Q: The target is a bacterial IrrE N-terminal-like domain-containing protein: MGVKSLSEIRNYLEKVAANHNIEIIWTNKLAPETPPGCSLHYRNIVMNLNWHHPAEISFQLAHEISHILNGDETDICFYHATFTGKHSVEYKANTGAVKLMVPFYCQGVPKETINVYDFMESYEVPSYLDNVVREEVHNYYISNGY

The starting antibody Fv, numbered sequentially along its heavy chain (HC) and its light chain (LC), is: VH: QVQLQESGPGLVKPSETLSLTCTVSGFSVSNGYWHWVRQAPGKGLEWLGVINGGGKTKYNTPFTSRLTISVDTSKNQFSLKLSSVTAADTAVYYCARHKMGALDHWGQGTLVTVSS VL: EIVLTQSPDFQSVTPKEKVTITCRASQSVFVLVHWYQQKPDQSPKLLIKHGSELASGIPSRFSGSGSGTDFTLTINSLEAEDAATYYCQQSFSDLPTFGQGTKLEIK

Folding the sequences together gives this model.
């Protein structure tokens, strides 16, 4: 597993949501294939605890938080793992999720030991985001005097 | 404890503006979502609109031309104005707060009668 | 607009019996349905949130189930004080809607 546990990253993301007045509804009553979603107007997120890829749930949460923080034009948003174009609302939500998670993942980790693929594998981050993850890791260490 | 209380005139003449205020205690109006719901005599609940602490609103479609909801954070209040009223607007008006989508606190309701 | 249709509109029931009220949404609302009890001349009171979560202070004889489009409110052993009108409400869309209501009376 990566340097941060699944519970640590989830707790961090819940704090991010709370600090931005975003409410998270966790449920185990949805089908395993039902993606999570959010309401931008009410700043609510519904997360599926039965999601058929459990390690992906933290990235899904970061994705839904990013929809709300970005102020996307759609009122209802659903998680999408596939590439939908660099101008799409879903691509911007996925890159926003990386921007939320990378600083937390890197905190307390020496630059020379950080592994982008361990991060992406641990949270099932979509593979097309490889360069986005690398850039955010680079930006983290530049900002912190590396 | 969160408490909500509606206030305003109980009688309004046709074509005039219905105006109500909801006073909130035990919670800051700045941090919530504040709804107006009405109920005509003997009828069901009808959602009118919502406002957040920053003043962003959403109105039920039939009311978009007549309804204004506003918030006054200094008084911890939010308000409803419904213009050009008719007898069809006679109802009990409720204010309510939502938490995670559910309306968990309601005011006592106030009857507004539209009559000459 | 998401339409919520309750069934039945009215039911006359005997104390201690099990009562089931349904709410059907015109499209999936996930688990974002809430149930309210309204007694005569009173404000609505939240009973169930998110399809199945009992609200604070609500007796355990009340329960809710469902997801997607089909939701059920159950009163497992009806008491006389449960005579009221019951409403479902969805919060999935920006425009919340209520069901038309189900009135329960005691025989």
């Amino acid at each position: 597993m990566g340097v941060k546990s699944l519970s640590e990253i989830r707790n961090y993301l819940e704090k991010v949501a709370a600090n931005h007045n975003i409410e998270i509804i966790w449920t185990n009553k949805l089908a395993p294939e039902t993606p999570p979603g959010c309401s931008l107007h009410y700043r609510n997120i519904v997360m599926n605890l039965n999601w058929h890829h459990p390690a992906e749930i933290s990235f899904q949460l970061a994705h839904e938080i990013s929809h709300i923080l970005n102020g996307d034009e759609t009122d209802i948003c659903f998680y999408h793992a596939t590439f939908t174009g660099k101008h799409s609302v879903e691509y911007k939500a996925n890159t926003g999720a990386v921007k939320l998670m990378v600083p937390f993942y890197c905190q307390g980790v020496p630059k020379e030991t950080i592994n982008v693929y361990d991060f992406m594998e641990s949270y099932e981050v979509p593979s097309y985001l490889d360069n986005v993850v690398r850039e955010e890791v680079h930006n983290y260490y530049i900002s912190n005097g590396y | 404890q969160v408490q909500l209380q509606e206030s305003g005139p109980g009688l309004v003449k046709p074509s005039e503006t219905l105006s109500l205020t909801c006073t909130v205690s035990g919670f800051s109006v700045s941090n919530g979502y504040w709804h107006w719901v009405r109920q005509a005599p003997g009828k069901g609940l009808e959602w009118l609109g919502v406002i957040n602490g920053g003043g962003k609103t959403k109105y039920n479609t039939p009311f978009t031309s007549r309804l204004t909801i506003s918030v006054d954070t200094s008084k911890n209040q939010f308000s409803l104005k419904l213009s050009s009223v008719t007898a069809a607007d006679t109802a009990v008006y409720y204010c309510a707060r939502h938490k995670m989508g559910a309306l968990d606190h309601w005011g006592q309701g106030t009857l507004v009668t539209v009559s000459s | 607009e998401i339409v919520l249709t309750q069934s039945p509109d009215f039911q006359s029931v005997t104390p201690k019996e099990k009562v089931t009220i349904t709410c059907r949404a015109s499209q999936s609302v996930f688990v974002l349905v809430h149930w309210y009890q309204q007694k005569p001349d009173q404000s609505p009171k939240l009973l169930i949130k998110h399809g199945s979560e009992l609200a604070s202070g609500i007796p355990s004889r009340f329960s809710g189930s469902g997801s997607g489009t089909d939701f059920t409110l159950t009163i497992n052993s009806l008491e006389a004080e449960d005579a009221a009108t019951y409403y479902c409400q969805q919060s999935f869309s920006d425009l919340p809607t209520f069901g038309q209501g189900t009135k329960l009376e005691i025989k």

A: The structures here are computed, and every binding effect is a prediction drawn from them, not a measurement.

Q: Should I prioritize LC Asp94Ser + Pro96Leu when choosing which binders to make?

A: Yes, predicted binding rises. LC Asp94 sits near the like charge of target Asp75, whereas serine hydrogen-bonds to it, although HC Lys58 loses its salt bridge there. LC Leu96 packs against target Tyr42, which proline only grazes. Less repulsion and fuller packing may both help. This variant becomes the parent, the design that further swaps build on and are compared with.

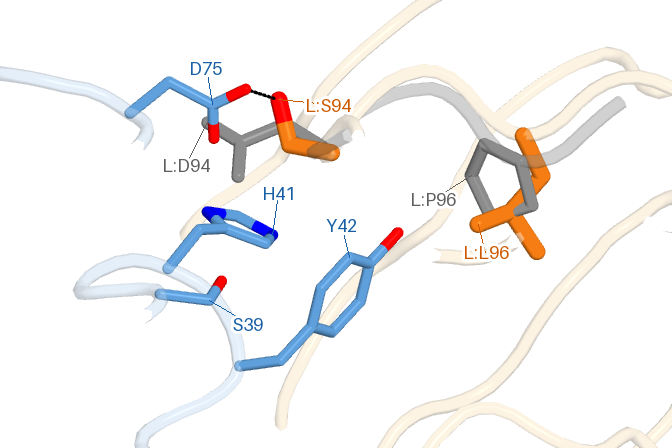
LC Asp94Ser + Pro96Leu, with old side chains gray, new ones orange, and target Ser39, His41, Tyr42 and Asp75 blue. In every panel, a dashed line is a polar contact in that particular model; a bond that most other predictions lack is treated as absent in the text.

Q: Is the LC Ser93Thr + Leu96Asn variant a stronger or weaker binder than the parent?

A: Neither, it is predicted to be about on par. LC position 93 still only brushes target Tyr42 and Asp75. LC Asn96 trades packing against that tyrosine for a hydrogen bond, perhaps an even exchange. The parent stays.

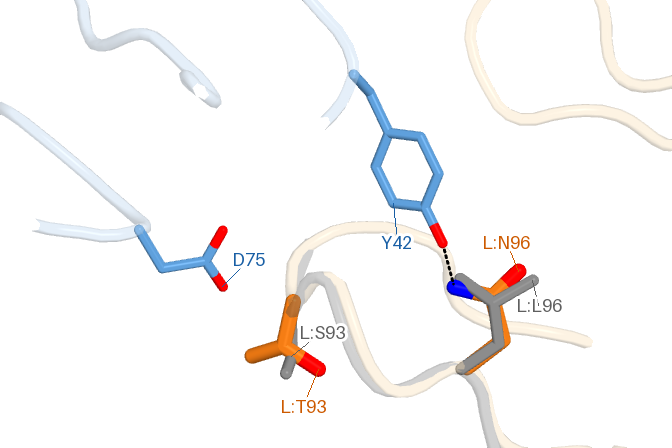
LC Ser93Thr + Leu96Asn beside target Tyr42 and Asp75.

Q: Is HC His98Pro a neutral change as far as binding goes?

A: No, it is predicted to be highly detrimental. HC His98 rests against target Tyr42, and the variant yields no reliable bound structure. Proline may remove that support or distort the third HC binding loop by restricting its backbone.

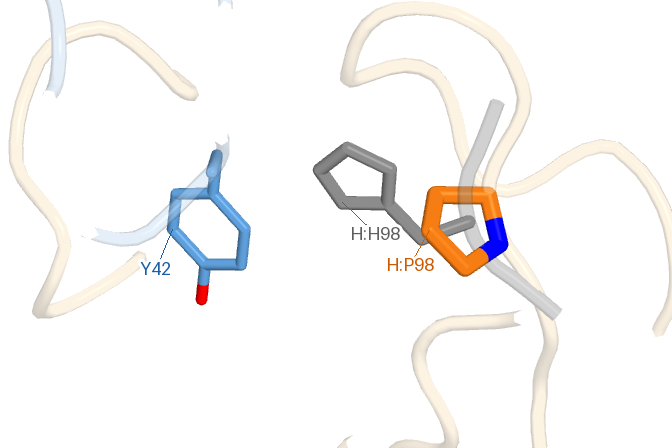
HC His98Pro beside target Tyr42.

Q: Should I prioritize LC Val31His + Ser93Asn?

A: No, predicted binding falls sharply. LC Val31 nestles against target Thr27 and Leu30, while LC Ser93 makes only glancing contact. The variant cannot be placed confidently on the target. A larger, polar histidine may fit valine's spot poorly, but neither swap is tested alone.

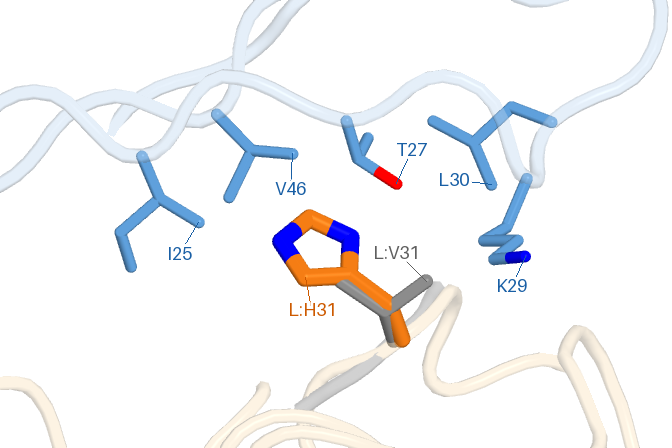
LC Val31His laid onto the parent's pose, near target Ile25, Thr27, Leu30 and Val46.

Q: Is LC Ser93Asn + Ser94Ile stronger or weaker than the parent?

A: Weaker, by prediction. LC Ile94 lies against target His41 and Tyr42 but gives up serine's hydrogen bonds to target Asp75, and LC Asn93 remains peripheral. Target His41 also loses contact with HC Lys56 and Lys58 while gaining HC Tyr33. A branched hydrophobic residue may be awkward in this polar corner.

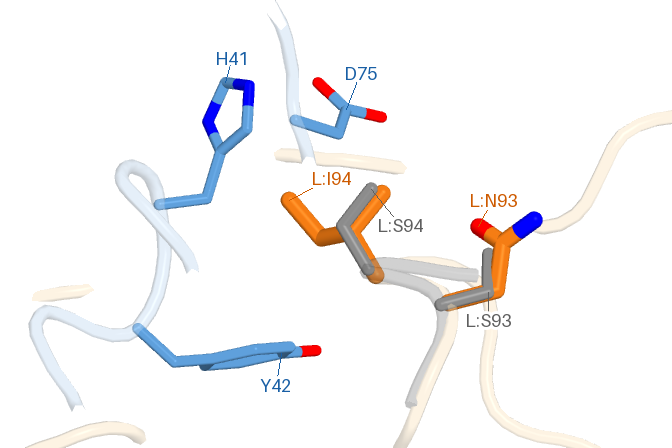
LC Ser93Asn + Ser94Ile beside target His41, Tyr42 and Asp75.

Q: Is HC Gly101Ala neutral for binding?

A: No, the predicted benefit is large. Glycine skims target Asn44, while alanine also lightly reaches target Glu23 and Ile25, and HC Tyr33 gains a hydrogen bond to the backbone of target Tyr42. These modest contacts hardly explain so large a gain; alanine may also steady the loop by limiting its flexibility. This becomes the parent.

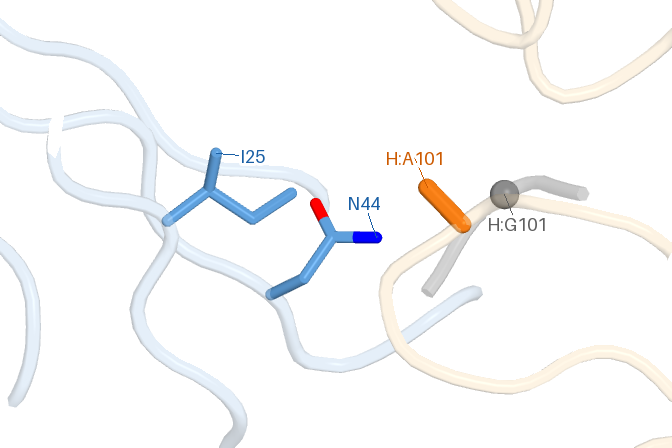
HC Gly101Ala beside target Ile25 and Asn44.

Q: Does LC Ser93Asp + Ser94Gly deserve priority?

A: Not particularly; predicted binding is about unchanged, so the parent stays. LC position 93 remains marginal. LC Gly94 loses serine's contact with target His41, and HC His35 comes away from target Tyr42. The backbone hydrogen bond from LC position 94 to that tyrosine needs no side chain and survives, which may explain the tolerance.

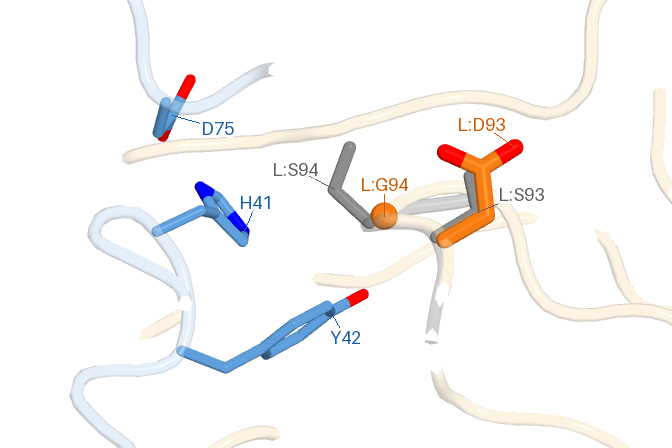
LC Ser93Asp + Ser94Gly beside target His41, Tyr42 and Asp75.

Q: Does LC Ser52Pro make a stronger or weaker binder?

A: Much weaker, in the model. Proline presses against target Lys29, which serine scarcely reaches, and LC Phe30 picks up target Pro36 and Val46. However, LC Val31 loses target Thr27, LC Leu32 loses target Val46, and HC Tyr33 loses its bond to target Tyr42. Proline seems to shift the fit well beyond its own position.

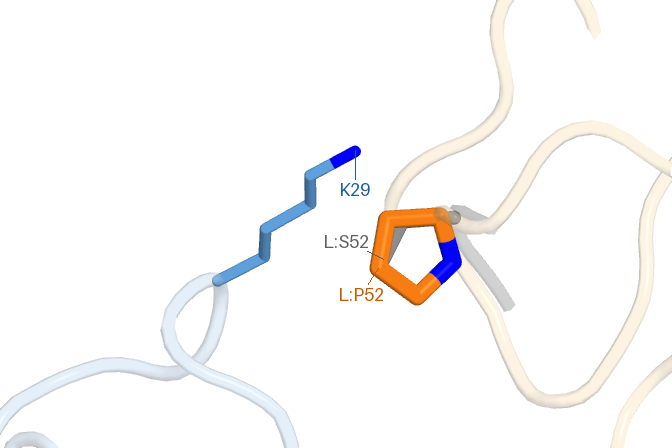
LC Ser52Pro beside target Lys29, with the parent laid onto the variant's pose.

Q: Is HC Tyr33Ile + Lys99Glu a neutral change?

A: No, it is predicted to be very harmful, and no dependable complex emerges. HC Tyr33 packs against target Tyr42 and hydrogen-bonds to the target backbone at His41 and Tyr42, bonds an isoleucine side chain cannot make. HC Lys99 lies near target Glu23, which could repel a glutamate. Either swap might be responsible.

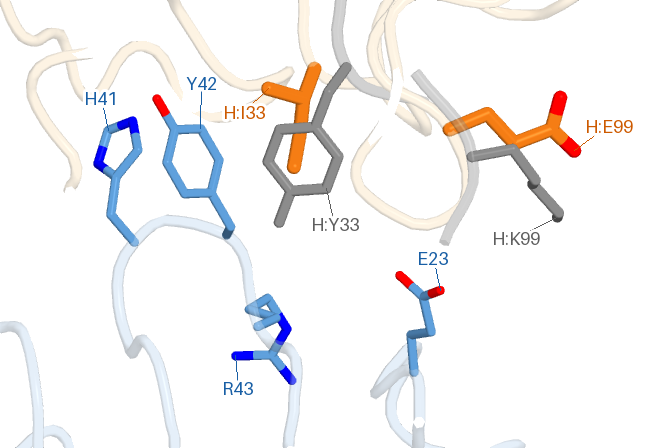
HC Tyr33Ile + Lys99Glu among target Glu23, His41, Tyr42 and Arg43.

Q: Should I move LC Glu53Asp + Ser93Phe up my list?

A: There is no particular reason to; computed binding holds about level. LC Asp53 loses glutamate's faint contact with target Trp26, and LC Phe93 only grazes target Tyr42, as serine does, plus target Ile76. Both seem too peripheral to matter here, and neither is kept.

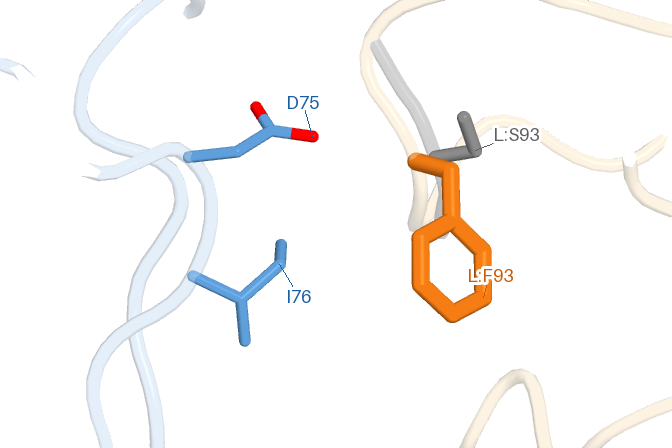
LC Ser93Phe beside target Asp75 and Ile76.

Q: Is the LC Glu53Met + Phe92Ile variant stronger or weaker?

A: It is predicted to be weaker. LC Met53 finds no lasting contact, and LC Ile92 meets target Ile76 as phenylalanine does. LC Ser94 gains a backbone hydrogen bond with target Asp75, while HC Tyr33 loses its bond to target Tyr42. The broad aromatic ring may cover this hydrophobic surface better, but the contacts do not settle the cause.

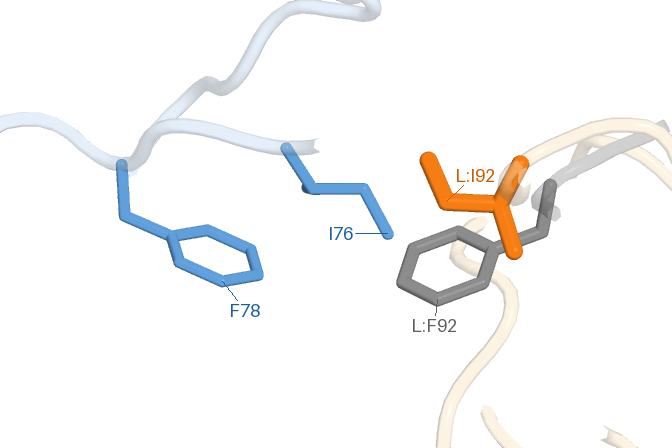
LC Phe92Ile beside target Ile76 and Phe78.

Q: Is LC Phe30Gln neutral as far as binding goes?

A: Yes, it is predicted to be neutral. Phenylalanine lies against target Leu30, Thr34 and Phe78, whereas glutamine only skims these and target Pro35 and Val46. The ring therefore appears dispensable despite its contacts. The parent stays.

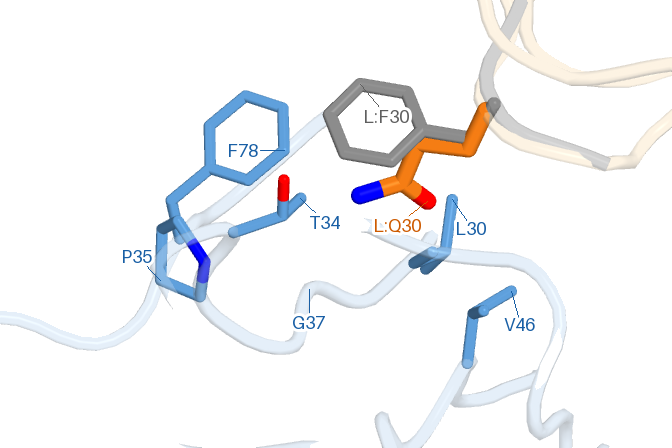
LC Phe30Gln among target Leu30, Thr34, Pro35, Val46 and Phe78.

Q: Should I prioritize HC His98Leu + LC Phe30Leu?

A: Yes, expected binding rises, and this becomes the parent. HC Leu98 keeps histidine's contact with target Tyr42. LC Leu30 retains target Leu30 and Phe78 and exchanges target Thr34 for Val46. LC Phe92 adds packing with target Cys38 and a backbone hydrogen bond with target Ser39, and LC Ser93 bonds to target Asp75, though HC Tyr33 loses its bond to target Tyr42. The leucines may seat better on these hydrophobic surfaces, but their contributions cannot be separated.

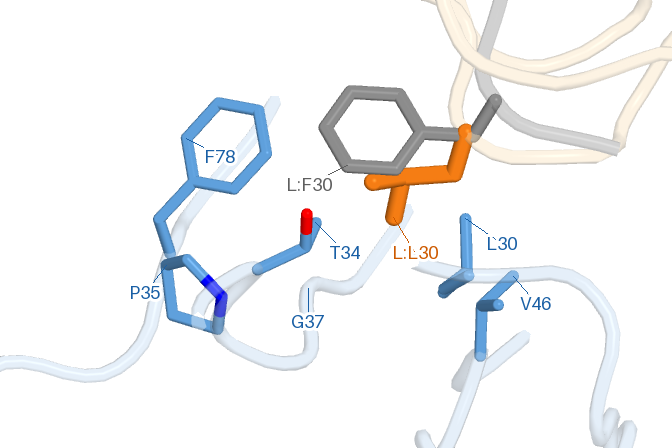
LC Phe30Leu among target Leu30, Thr34, Val46 and Phe78.

Q: Is LC Ser52Asp stronger or weaker than this parent?

A: Neither, modelled binding is about the same. Aspartate turns a glancing contact with target Lys29 into packing and a salt bridge. The cost of stripping water from both charges may cancel their attraction. The swap is not carried forward.

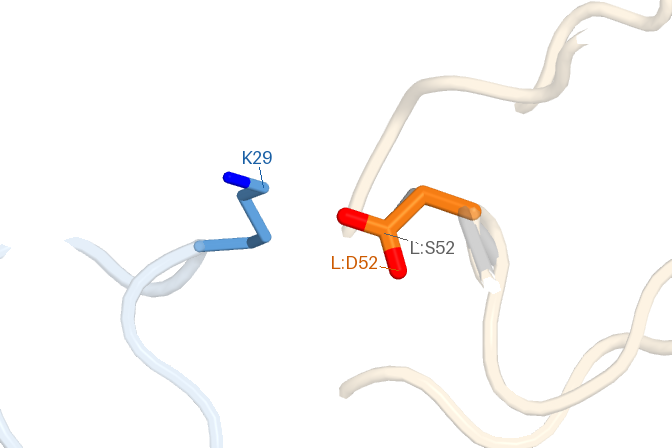
LC Ser52Asp beside target Lys29.

Q: Is LC Val31Asp + Ser93Arg a neutral change?

A: No, it is predicted to be detrimental. LC Asp31 hydrogen-bonds to target Thr27 but loses valine's contact with target Leu30. LC Arg93 leans on target Ile76 instead of bonding to target Asp75, and LC Phe92 loses target Cys38 and Ser39. A charge beside the target leucine may be costly, as may the disturbance around LC Phe92.

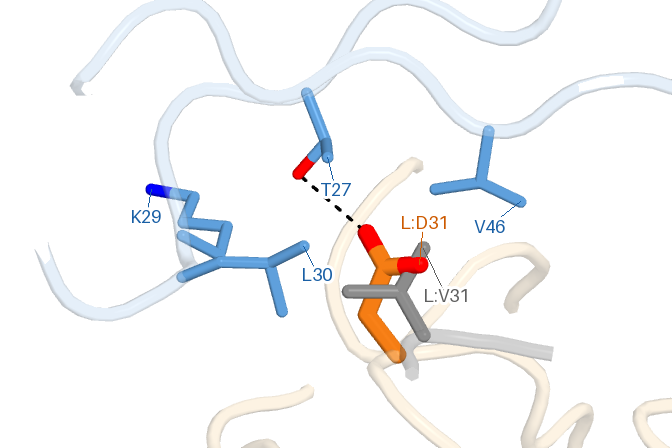
LC Val31Asp among target Thr27, Lys29, Leu30 and Val46.

Q: Is HC Val50Trp + Met100Ile one to prioritize?

A: Not especially; predicted binding is about unchanged. HC Trp50 keeps valine's contact with target Tyr42, hydrogen-bonds to it and reaches target His41, which HC Tyr33, Lys56 and Lys58 also engage more. But LC Leu96 loses target Tyr42, and HC Ile100, though still against target Glu23 and Ile25, lacks methionine's backbone hydrogen bond to that glutamate. Gains and losses may balance, and the parent stays.

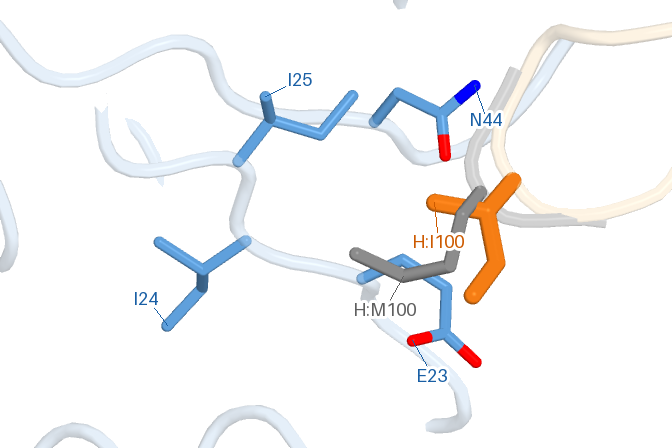
HC Met100Ile beside target Glu23, Ile24, Ile25 and Asn44.

Q: Is HC Met100Leu + LC Leu30Trp a stronger or weaker binder?

A: Weaker, as computed. HC Leu100 holds target Glu23 but loses target Ile25. LC Trp30 adds target Pro36 and Gly37 to leucine's contacts, yet LC Phe92 loses target Cys38 and Ser39, and LC Ser93 its bond to target Asp75. Tryptophan's bulk may displace the neighboring loop, or leucine may lack methionine's reach.

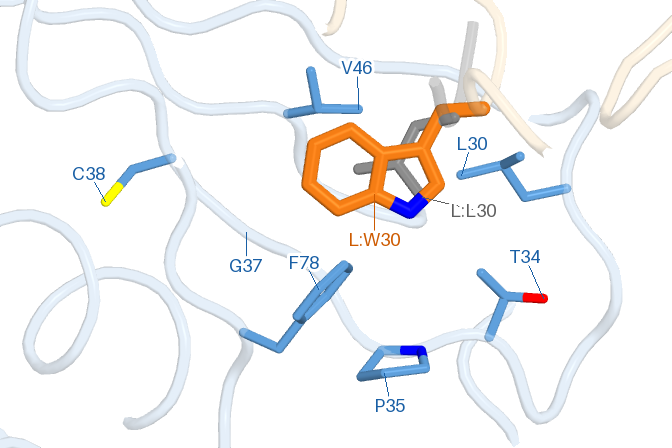
LC Leu30Trp among target Leu30, Gly37, Cys38, Val46 and Phe78.

Q: Which design ranks best overall?

A: The one carrying HC His98Leu + Gly101Ala and LC Phe30Leu + Asp94Ser + Pro96Leu. Its interface is confidently modelled, and it is predicted to bind far better than the start: VH: QVQLQESGPGLVKPSETLSLTCTVSGFSVSNGYWHWVRQAPGKGLEWLGVINGGGKTKYNTPFTSRLTISVDTSKNQFSLKLSSVTAADTAVYYCARLKMAALDHWGQGTLVTVSS VL: EIVLTQSPDFQSVTPKEKVTITCRASQSVLVLVHWYQQKPDQSPKLLIKHGSELASGIPSRFSGSGSGTDFTLTINSLEAEDAATYYCQQSFSSLLTFGQGTKLEIK

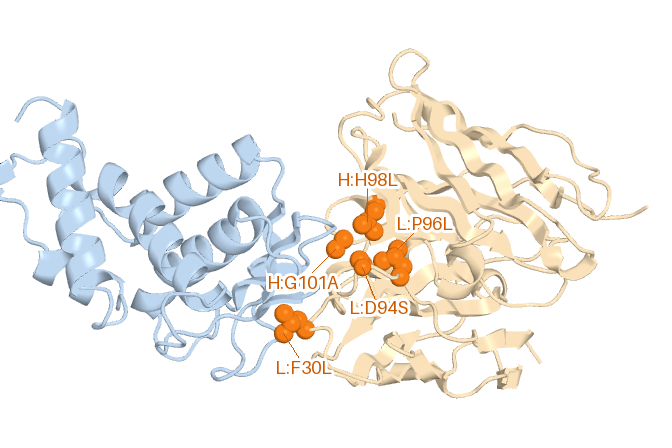
The whole final complex, with the target pale blue, the binder pale orange and side chains that differ from the start as orange spheres.

Q: What does this target want from a binder?

A: The predictions favor surrounding target Tyr42 with rings and hydrophobic side chains: HC Tyr33, His35, Val50 and Leu98, and LC Leu96. HC Tyr33 also bonds to the backbone of target His41. Near target Asp75, they favor a small, uncharged residue at LC 94, such as serine.

At target Glu23 and Ile25, they favor a salt bridge from HC Lys99, the long hydrophobic chain of HC Met100, and alanine over glycine at HC 101, the only gain traced to a single swap. For the patch of target Leu30, Val46, Ile76 and Phe78, they favor moderate aliphatic side chains at LC 30 to 32 and an aromatic one at LC 92.

They argue most clearly against proline at HC 98 or LC 52. Paired swaps also suggest, less certainly, avoiding histidine or aspartate at LC 31, tryptophan at LC 30, isoleucine at HC 33, LC 92 or LC 94, glutamate at HC 99 and leucine at HC 100. An added contact, even a salt bridge, does not by itself improve predicted binding.